Reshaping a nanobody against a UspA domain protein

A tryptophan on a β-strand is the landmark of this site on a UspA domain-containing protein from Secundilactobacillus. Beside it lie two tyrosines on neighbouring strands and a helix bearing a lysine, an arginine and a phenylalanine. The binder is a nanobody, numbered sequentially along its chain, as is the target.

Target sequence: MPEQGNYVVVAMENTKNANRIFKYAIELAEERHKAVYGIYVIDTVQNLPYDEDQWETWIETQEALGTFNMQRHSEMAAEADIRFIWSVMYGDPVRKIARFANLDNVCHLVMGAYGERHLAMDLLGHKVPEILSHVRENVTLVH

Starting nanobody: EVQLVESGGGVVQPGGSLRLSCVASRIIPSLGTVAWYRQTPGNQRDWLATINTYGQTLYADSVKGRFTVSRDNAKNTVYLQMNSLRPEDTALYYCRDYDNDYWGQGTLVTVSS

Co-folded model of the target and the binder:
């Protein structure tokens, strides 16, 4: 097994469960004396609007939502004295999350389980099994 | 084809300073999250520092307080300012763009007494 990395990675969603998922990542990072790296993947492979004229506006909206949530999560991390940084990424969430979780300085991946996502179209719900099949690090699914 | 180019390496006396640059090629329109690593012969690459597109940073404990990572998005460049250099900092220094999954070829830093 490789040595523990320097980050707990949390794959963030724009859902009501986002705070609970992030809180778990903070608690894990506190316990292990690690930083938290948040990733928010805008799915430009499957979720772009049908009308190409709306792509830029849609992406900008997704970026704003992600940034708002990450700024809120920065306040939570600061209260816990945990270093937190984040990235907004574009493309296929399966590929991006798995690649990031497999970086040599990552020790754990935290993400949401099937939660609210089975009721409607969701960012990660259907993709969780495929992500897990590609990740070599420890993974925690938060219900 | 080379996607990231490190520069600024060289020979410096202990206690000296160097500033490394990581510049994206014209194929990469903008750098994403960038990390700096170093490697000595026979060892794995060691992570040193990370900077996201917003300028937030993380540092390995071994360099915290001596190294500073920064970025200039208008120039598509990330920097590593290395102060109080020690012989143990002698290594090949790499940058990596996490978003685009590219490595540079490295720039050699030698700290010799």
């Amino acid at each position: 097994m490789p040595e523990q990395g320097n980050y707990v990675v949390v794959a963030m969603e724009n859902t009501k469960n986002a705070n609970r998922i992030f809180k778990y990542a903070i608690e894990l990072a506190e316990e292990r004396h690690k930083a938290v790296y948040g990733i928010y993947v805008i799915d430009t492979v499957q979720n772009l609007p049908y009308d190409e004229d709306q792509w830029e506006t849609w992406i900008e909206t997704q970026e704003a939502l992600g940034t708002f949530n990450m700024q809120r999560h920065s306040e939570m991390a600061a209260e816990a004295d945990i270093r937190f940084i984040w990235s907004v990424m574009y493309g296929d969430p399966v590929r991006k999350i798995a690649r990031f979780a497999n970086l040599d300085n990552v020790c754990h991946l935290v993400m949401g389980a099937y939660g609210e996502r089975h009721l409607a179209m969701d960012l990660l719900g259907h993709k969780v099994p495929e992500i897990l099949s590609h990740v070599r690090e420890n993974v925690t699914l938060v219900h | 084809e080379v996607q990231l180019v490190e520069s600024g390496g060289g020979v410096v006396q202990p206690g000296g300073s160097l500033r490394l640059s990581c510049v994206a090629s014209r194929i990469i329109p903008s750098l994403g999250t960038v990390a700096w690593y170093r490697q000595t012969p026979g060892n794995q690459r060691d992570w040193l520092a990370t900077i996201n597109t917003y300028g937030q940073t993380l540092y390995a404990d071994s360099v915290k307080g001596r190294f500073t990572v920064s970025r200039d998005n208008a120039k598509n460049t990330v920097y590593l300012q290395m102060n109080s250099l020690r012989p143990e900092d002698t290594a090949l220094y790499y940058c990596r763009d996490y978003d685009n999954d590219y490595w540079g070829q490295g720039t050699l830093v030698t700290v010799s007494s």

All structures and binding outcomes here are predictions, with no affinity measurements behind them.

At the outset, the nanobody's CDR2 lies along target I85 and W86, the landmark tryptophan, while T33 in CDR1 hydrogen-bonds to target Y37 and S87. CDR3 meets the helix at target K96, R99 and F100, and framework W47 rests against target N6, Y7 and N105. Each step changes the template, meaning the best design so far, and is judged against it. Changed positions always belong to the nanobody.

1. Y54->F/L58->P, both in CDR2, reduces predicted binding. In the template, Y54 leans on target W86, and L58 sits among target Y7, A35, R83 and I85. The variant cannot be placed reliably on the target. Proline shortens the side chain and constrains the backbone, which makes it a plausible culprit, but the loss of the tyrosine hydroxyl is not tested separately.

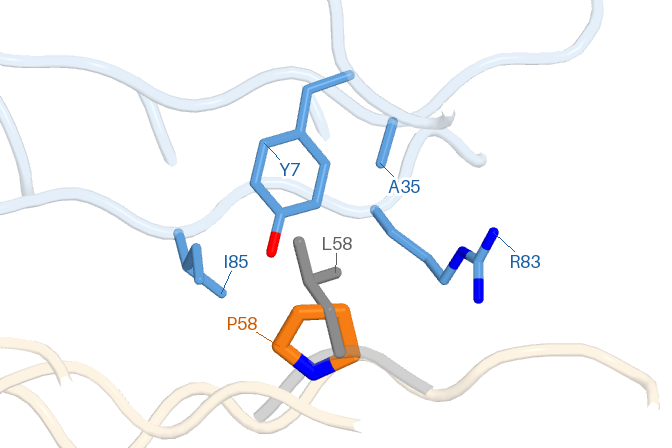
L58->P, laid onto the template's pose near target Y7, A35, R83 and I85, with the old side chain gray, the new one orange and target residues blue. Here and below, any dashes link polar atoms that lie close in one sampled model; the text follows the consensus of the predictions, so the two can differ.

2. With Y54->R/N100->D, predicted binding is improved, and this becomes the template. R54 takes over the contact with target W86, where a guanidinium group could make a cation–π interaction. In CDR3, N100 had no consistent partner, whereas D100 just grazes target R99, putting a negative charge near a basic stretch of helix. Either change could account for the gain.

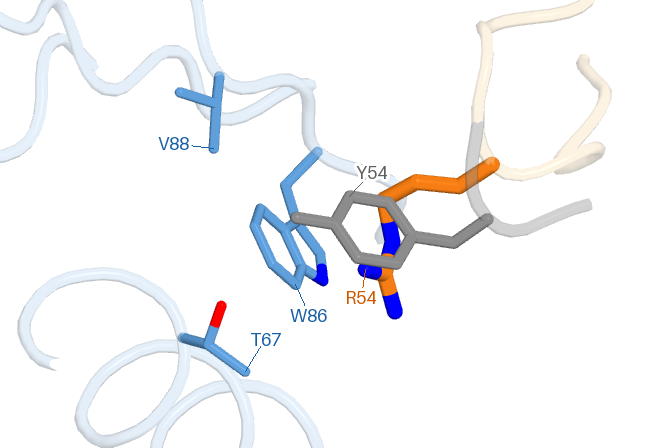
Y54->R with target T67, W86 and V88.

3. Predicted binding is sharply reduced by N52->L/R54->K. The amide of N52 in CDR2 was hydrogen-bonded to the backbone of target W86, and leucine has no polar group to replace it. Lysine keeps the charge at 54 but lacks arginine's flat end for lying against the tryptophan. No dependable pose emerges, and the blame cannot be divided.

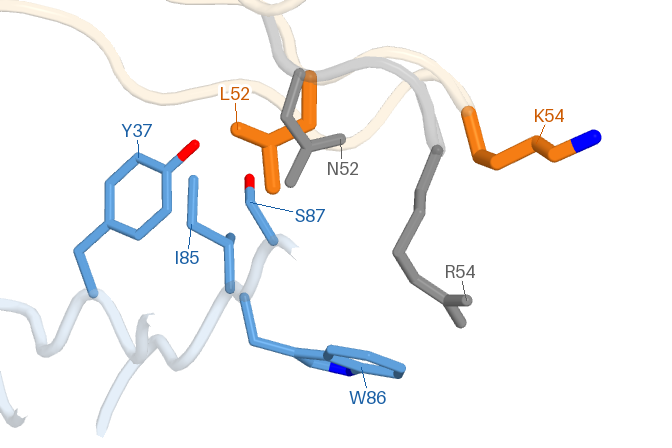
N52->L/R54->K, laid onto the template's pose beside target Y37, I85, W86 and S87.

4. L58->V alone greatly reduces predicted binding. The leucine reaches target Y7 and I85, while the valine variant has no well-defined position on the target. Valine is also hydrophobic, but it is one carbon shorter and branches next to the backbone. This patch therefore seems to need a particular reach and shape.

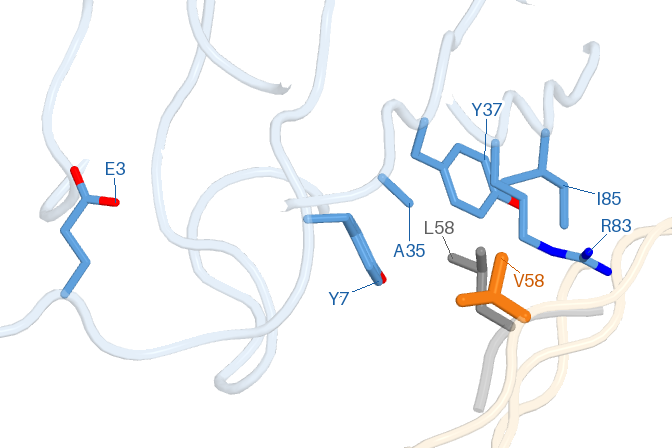
L58->V with target Y7, A35, Y37, R83 and I85.

5. After R54->P/L58->F, predicted binding is again much reduced. Proline removes the long side chain that lay on target W86 and restricts the CDR2 turn. Phenylalanine brings a rigid ring to the space leucine occupied by target Y7 and I85, and may crowd it. The modelled complex is too uncertain to show which matters more.

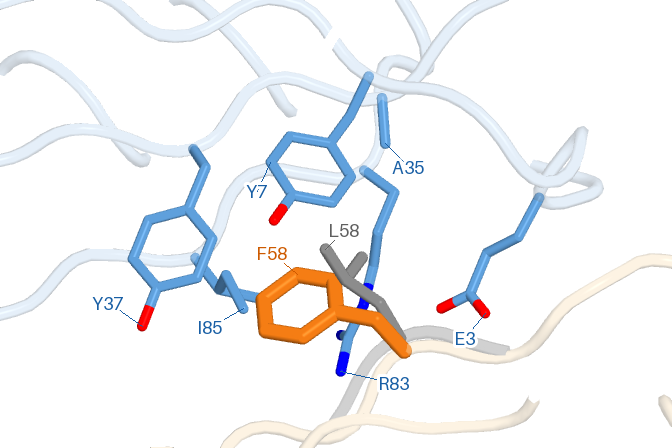
L58->F, laid onto the template's pose near target Y7, Y37, R83 and I85.

6. N52->R leaves predicted binding heavily reduced, with no trustworthy pose. This single change isolates the asparagine and its hydrogen bond to the backbone of target W86. Arginine can donate hydrogen bonds too, but it is far longer and charged. A backbone partner has little freedom to move, so the short amide probably supplies just the distance needed.

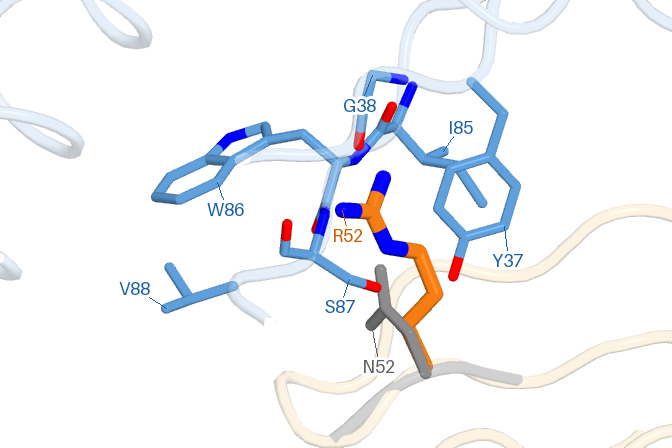
N52->R, laid onto the template's pose by target Y37, I85, W86 and S87.

7. For N52->Y/Y98->W, predicted binding is strongly reduced. A bulky ring replaces the amide that bonded to the target W86 backbone. In CDR3, Y98 lay against target F100 and L103 and hydrogen-bonded to N105, and tryptophan enlarges it while removing the hydroxyl. New contacts cannot be assigned with confidence. Given step 6, losing N52 may be explanation enough.

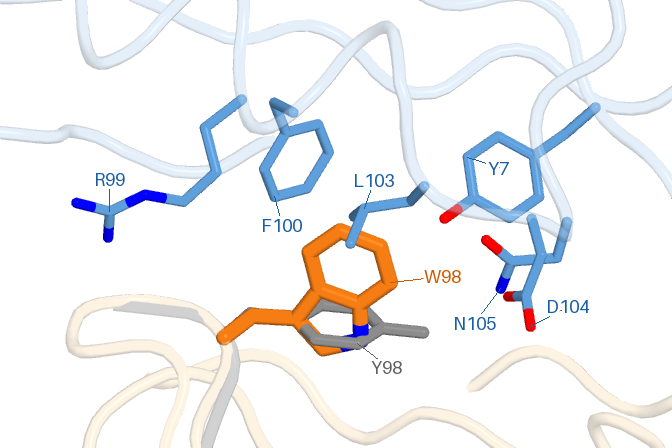
Y98->W, laid onto the template's pose among target Y7, F100, L103 and N105.

8. T33->S/L58->A/D101->N reduces predicted binding by a wide margin, and the pose is left unresolved. Serine keeps the hydroxyl that bonded to target Y37, and asparagine removes a CDR3 charge beside target R99. Alanine gives up most of the side chain that touched target Y7 and I85. That fits the valine result, although none of these three changes is isolated.

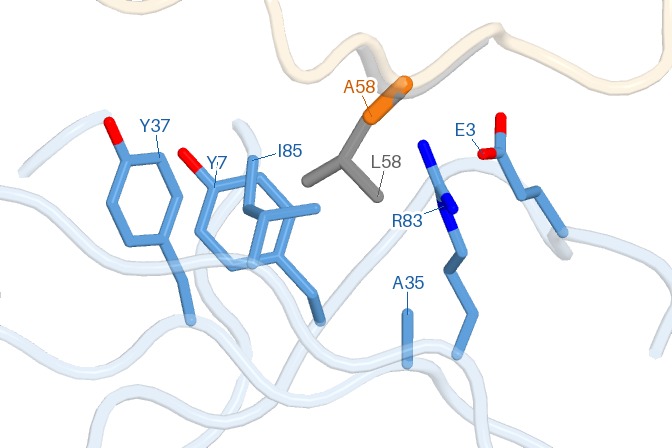
L58->A, laid onto the template's pose near target Y7, A35, Y37 and I85.

9. Predicted binding is reduced with Q56->H/D100->N. Q56 in CDR2 rested on target I85 and hydrogen-bonded to the W86 backbone, a double role that the shorter, stiffer histidine may struggle to fill. Restoring N100 also withdraws a negative charge near target R99. These readings remain tentative, since the variant has no convincing placement.

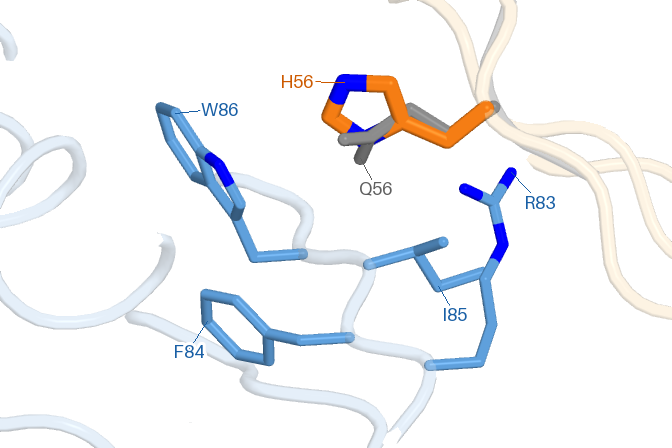
Q56->H with target R83, F84, I85 and W86.

10. T33->D improves predicted binding and is carried forward. In the template the threonine hydrogen-bonds only to target Y37, whereas aspartate bonds to both Y37 and S87. A carboxylate is well suited to accepting from two hydroxyls, which likely underlies the gain. CDR2 adds contacts as well, with T50 settling against target Y37 and T57 hydrogen-bonding to target R83.

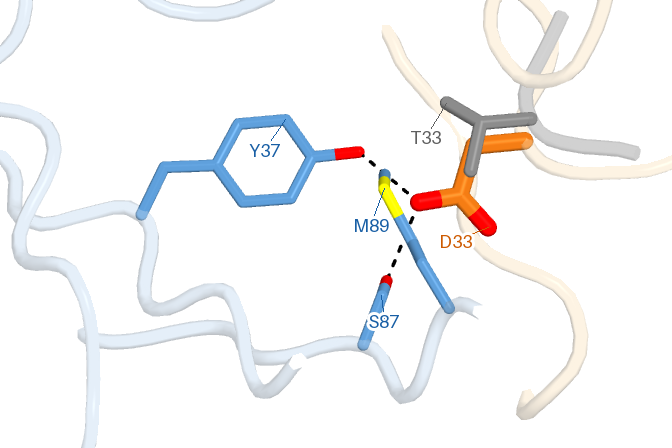
T33->D with target Y37, S87 and M89.

11. With R54->D, predicted binding is markedly reduced. Arginine lay against target W86, but aspartate only brushes it, and a short anion is a poor match for an electron-rich ring. The disturbance spreads along CDR2: Q56 loses its hydrogen bond to the W86 backbone, and L58 loses a contact with target Y37. R54 may thus help seat the whole loop.

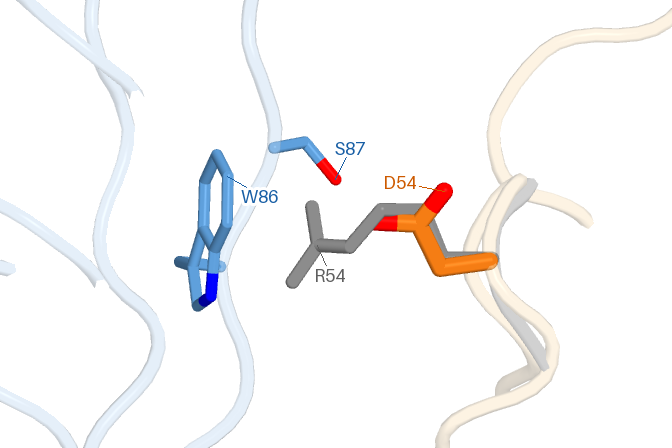
R54->D with target W86 and S87.

12. D33->T/R54->K/D99->E gives greatly reduced predicted binding. T33 bonds to both target Y37 and S87, and K54 still lies on W86. In CDR3, E99 keeps the backbone hydrogen bond to target K96, adds another to R99 and forms a salt bridge with K96. Framework Y37 gains contact with target D104, while T50 leaves target Y37. These contacts do not explain so large a drop, though undoing step 10 may contribute.

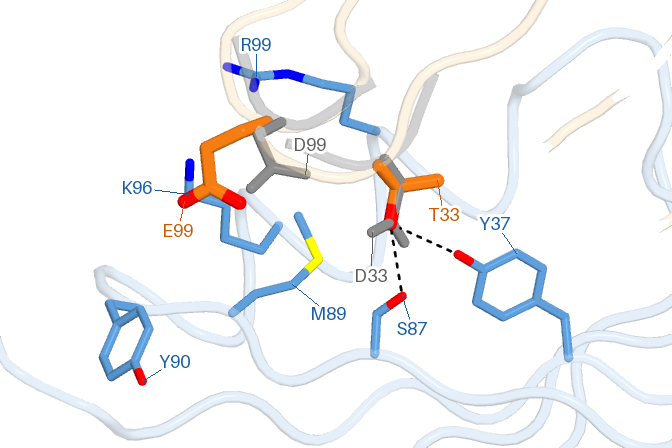
D99->E and D33->T with target Y37, S87, K96 and R99.

13. Predicted binding is improved by Q56->E/T57->W/Y98->L, which makes the new template. E56 keeps glutamine's contacts with target I85 and the W86 backbone. W57 retains the backbone hydrogen bond to target R83 and trades the side-chain bond for a broad surface against that arginine. L98 gives up target Y37 and the N105 hydrogen bond, but stays against F100 and L103 and keeps its backbone bond to R99. Nearby, D100 gains a salt bridge with target K96. No one change can be credited.

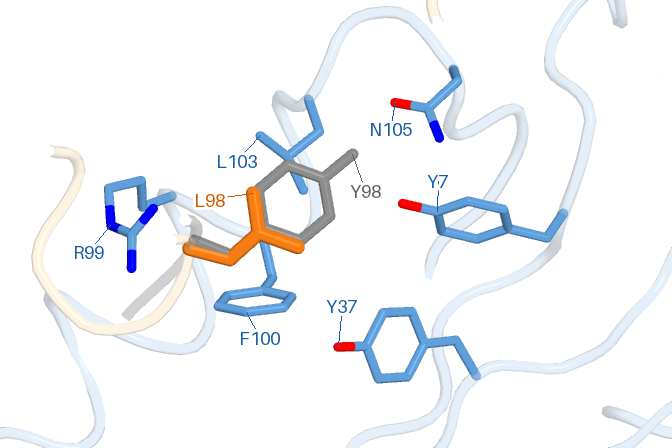
Y98->L with target Y37, R99, F100, L103 and N105.

14. Under W57->D/L98->W, predicted binding is severely reduced. D57 keeps the backbone bond and forms a salt bridge with target R83, but the indole contact is gone. W98 touches target Y7 and Y37 as well as F100 and L103, yet loses the backbone bond to R99, and D101 comes away from R99 too. The larger ring may be levering CDR3 off the helix, and the new salt bridge does not rescue the pair.

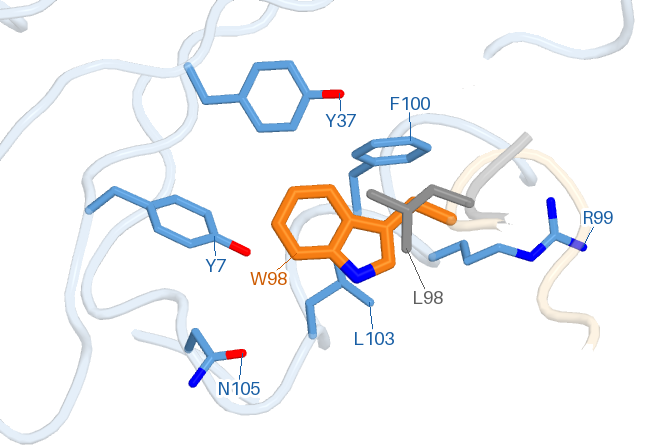
L98->W with target Y7, Y37, R99, F100 and L103.

15. R54->N on its own reduces predicted binding. In this template, arginine both lies on target W86 and hydrogen-bonds to its backbone, while asparagine makes no lasting contact. E56 also loses its bond to that backbone, echoing step 11. Because a neutral short residue falls behind as well as an acidic one, reach probably matters here in addition to charge.

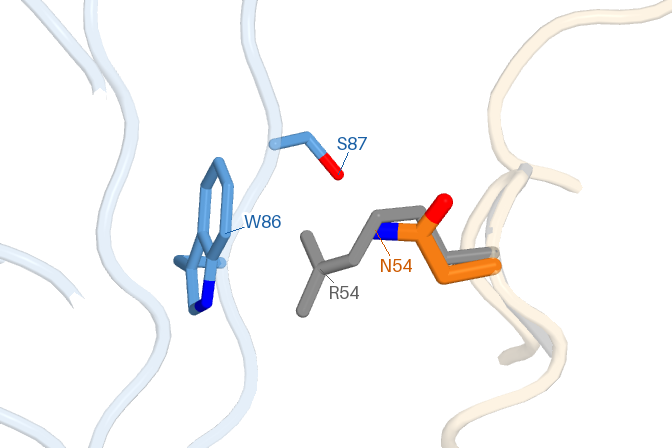
R54->N with target W86 and S87.

16. Predicted binding is substantially reduced by D33->Q/E56->L. Q33 rests against target S87 and F100 but makes neither of aspartate's hydrogen bonds. L56 still covers target I85, but its side chain cannot bond to the W86 backbone. N52 picks up a bond to target S87, while R54 loses its bond to W86 and T50 slips off target Y37. Nonpolar contact appears to be a poor substitute for this polar network.

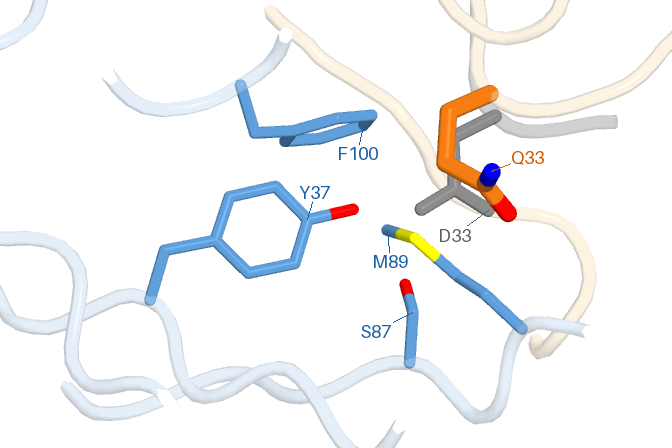
D33->Q with target Y37, S87, M89 and F100.

17. D33->G/W57->R/L58->F leaves predicted binding far reduced and the pose undetermined. Glycine removes the carboxylate that bridged target Y37 and S87. Arginine at 57 would face the like charge of target R83, and phenylalanine again replaces the leucine, which here touches target Y7, Y37 and I85. Any of the three could be damaging.

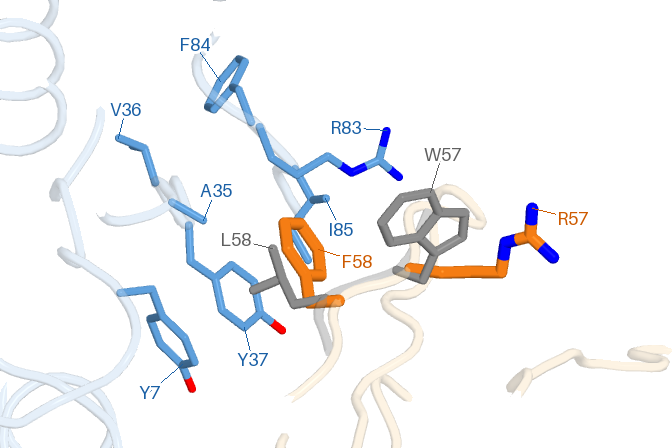
L58->F and W57->R, laid onto the template's pose by target Y7, Y37, R83 and I85.

18. With W57->T/L98->Y, predicted binding is reduced. T57 recovers its side-chain hydrogen bond to target R83, and L58 now touches that arginine too. Y98 contacts target Y37, F100 and L103 but lacks leucine's backbone bond to R99. Since this reverses step 13 except for E56, the W57 and L98 pair evidently contributes, although their separate shares remain unknown.

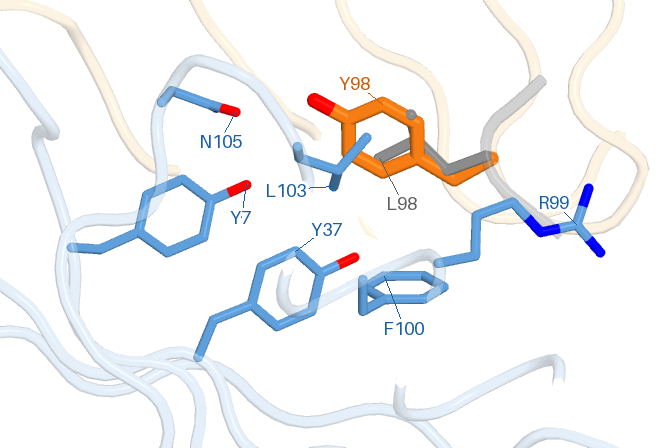
L98->Y with target Y37, R99, F100, L103 and N105.

The best design overall is the template from step 13, which carries T33->D/Y54->R/Q56->E/T57->W/Y98->L/N100->D. Its predicted binding is greatly improved over the start, and its interface is modelled with confidence.

Final nanobody: EVQLVESGGGVVQPGGSLRLSCVASRIIPSLGDVAWYRQTPGNQRDWLATINTRGEWLYADSVKGRFTVSRDNAKNTVYLQMNSLRPEDTALYYCRDLDDDYWGQGTLVTVSS

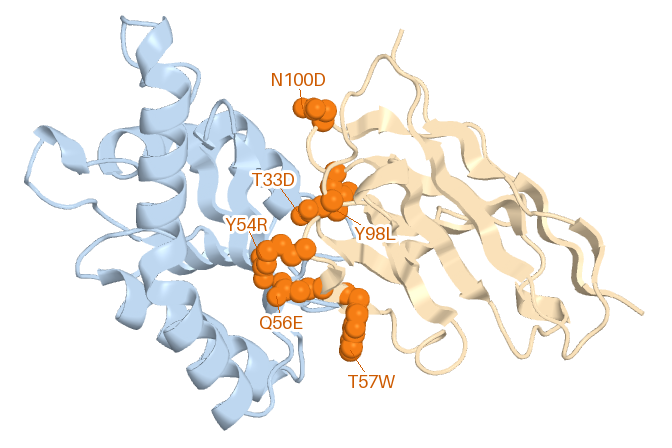
The final complex, with the target pale blue, the nanobody pale orange and side chains that differ from the start shown as orange spheres.

The predictions favor a binder that holds the strand around target W86 with closely fitted polar groups. Nanobody position 33 does best with a short carboxylate bridging the hydroxyls of target Y37 and S87. Position 52 favors asparagine bonded to the W86 backbone, and 54 favors arginine lying along the tryptophan. Position 58 prefers leucine against target Y7, Y37 and I85. Single changes support each of these four preferences.

The remaining preferences come from combined changes. They point to a long polar residue such as glutamate at 56, spanning target I85 and the W86 backbone, and to tryptophan at 57 against target R83, paired with leucine at 98 against target F100 and L103. The acidic run from D99 to D101 suits target K96 and R99. Framework W47 keeps its contacts with target N6, Y7 and N105, but is never varied.

The predictions argue against bulky replacements at 52, short side chains at 54, and either shrinking or enlarging 58. Variants with tryptophan at 98, or without the hydrogen bonds at 33 and 56, also fare poorly. An added salt bridge is no guarantee of better predicted binding, especially when it comes at the cost of these fitted contacts.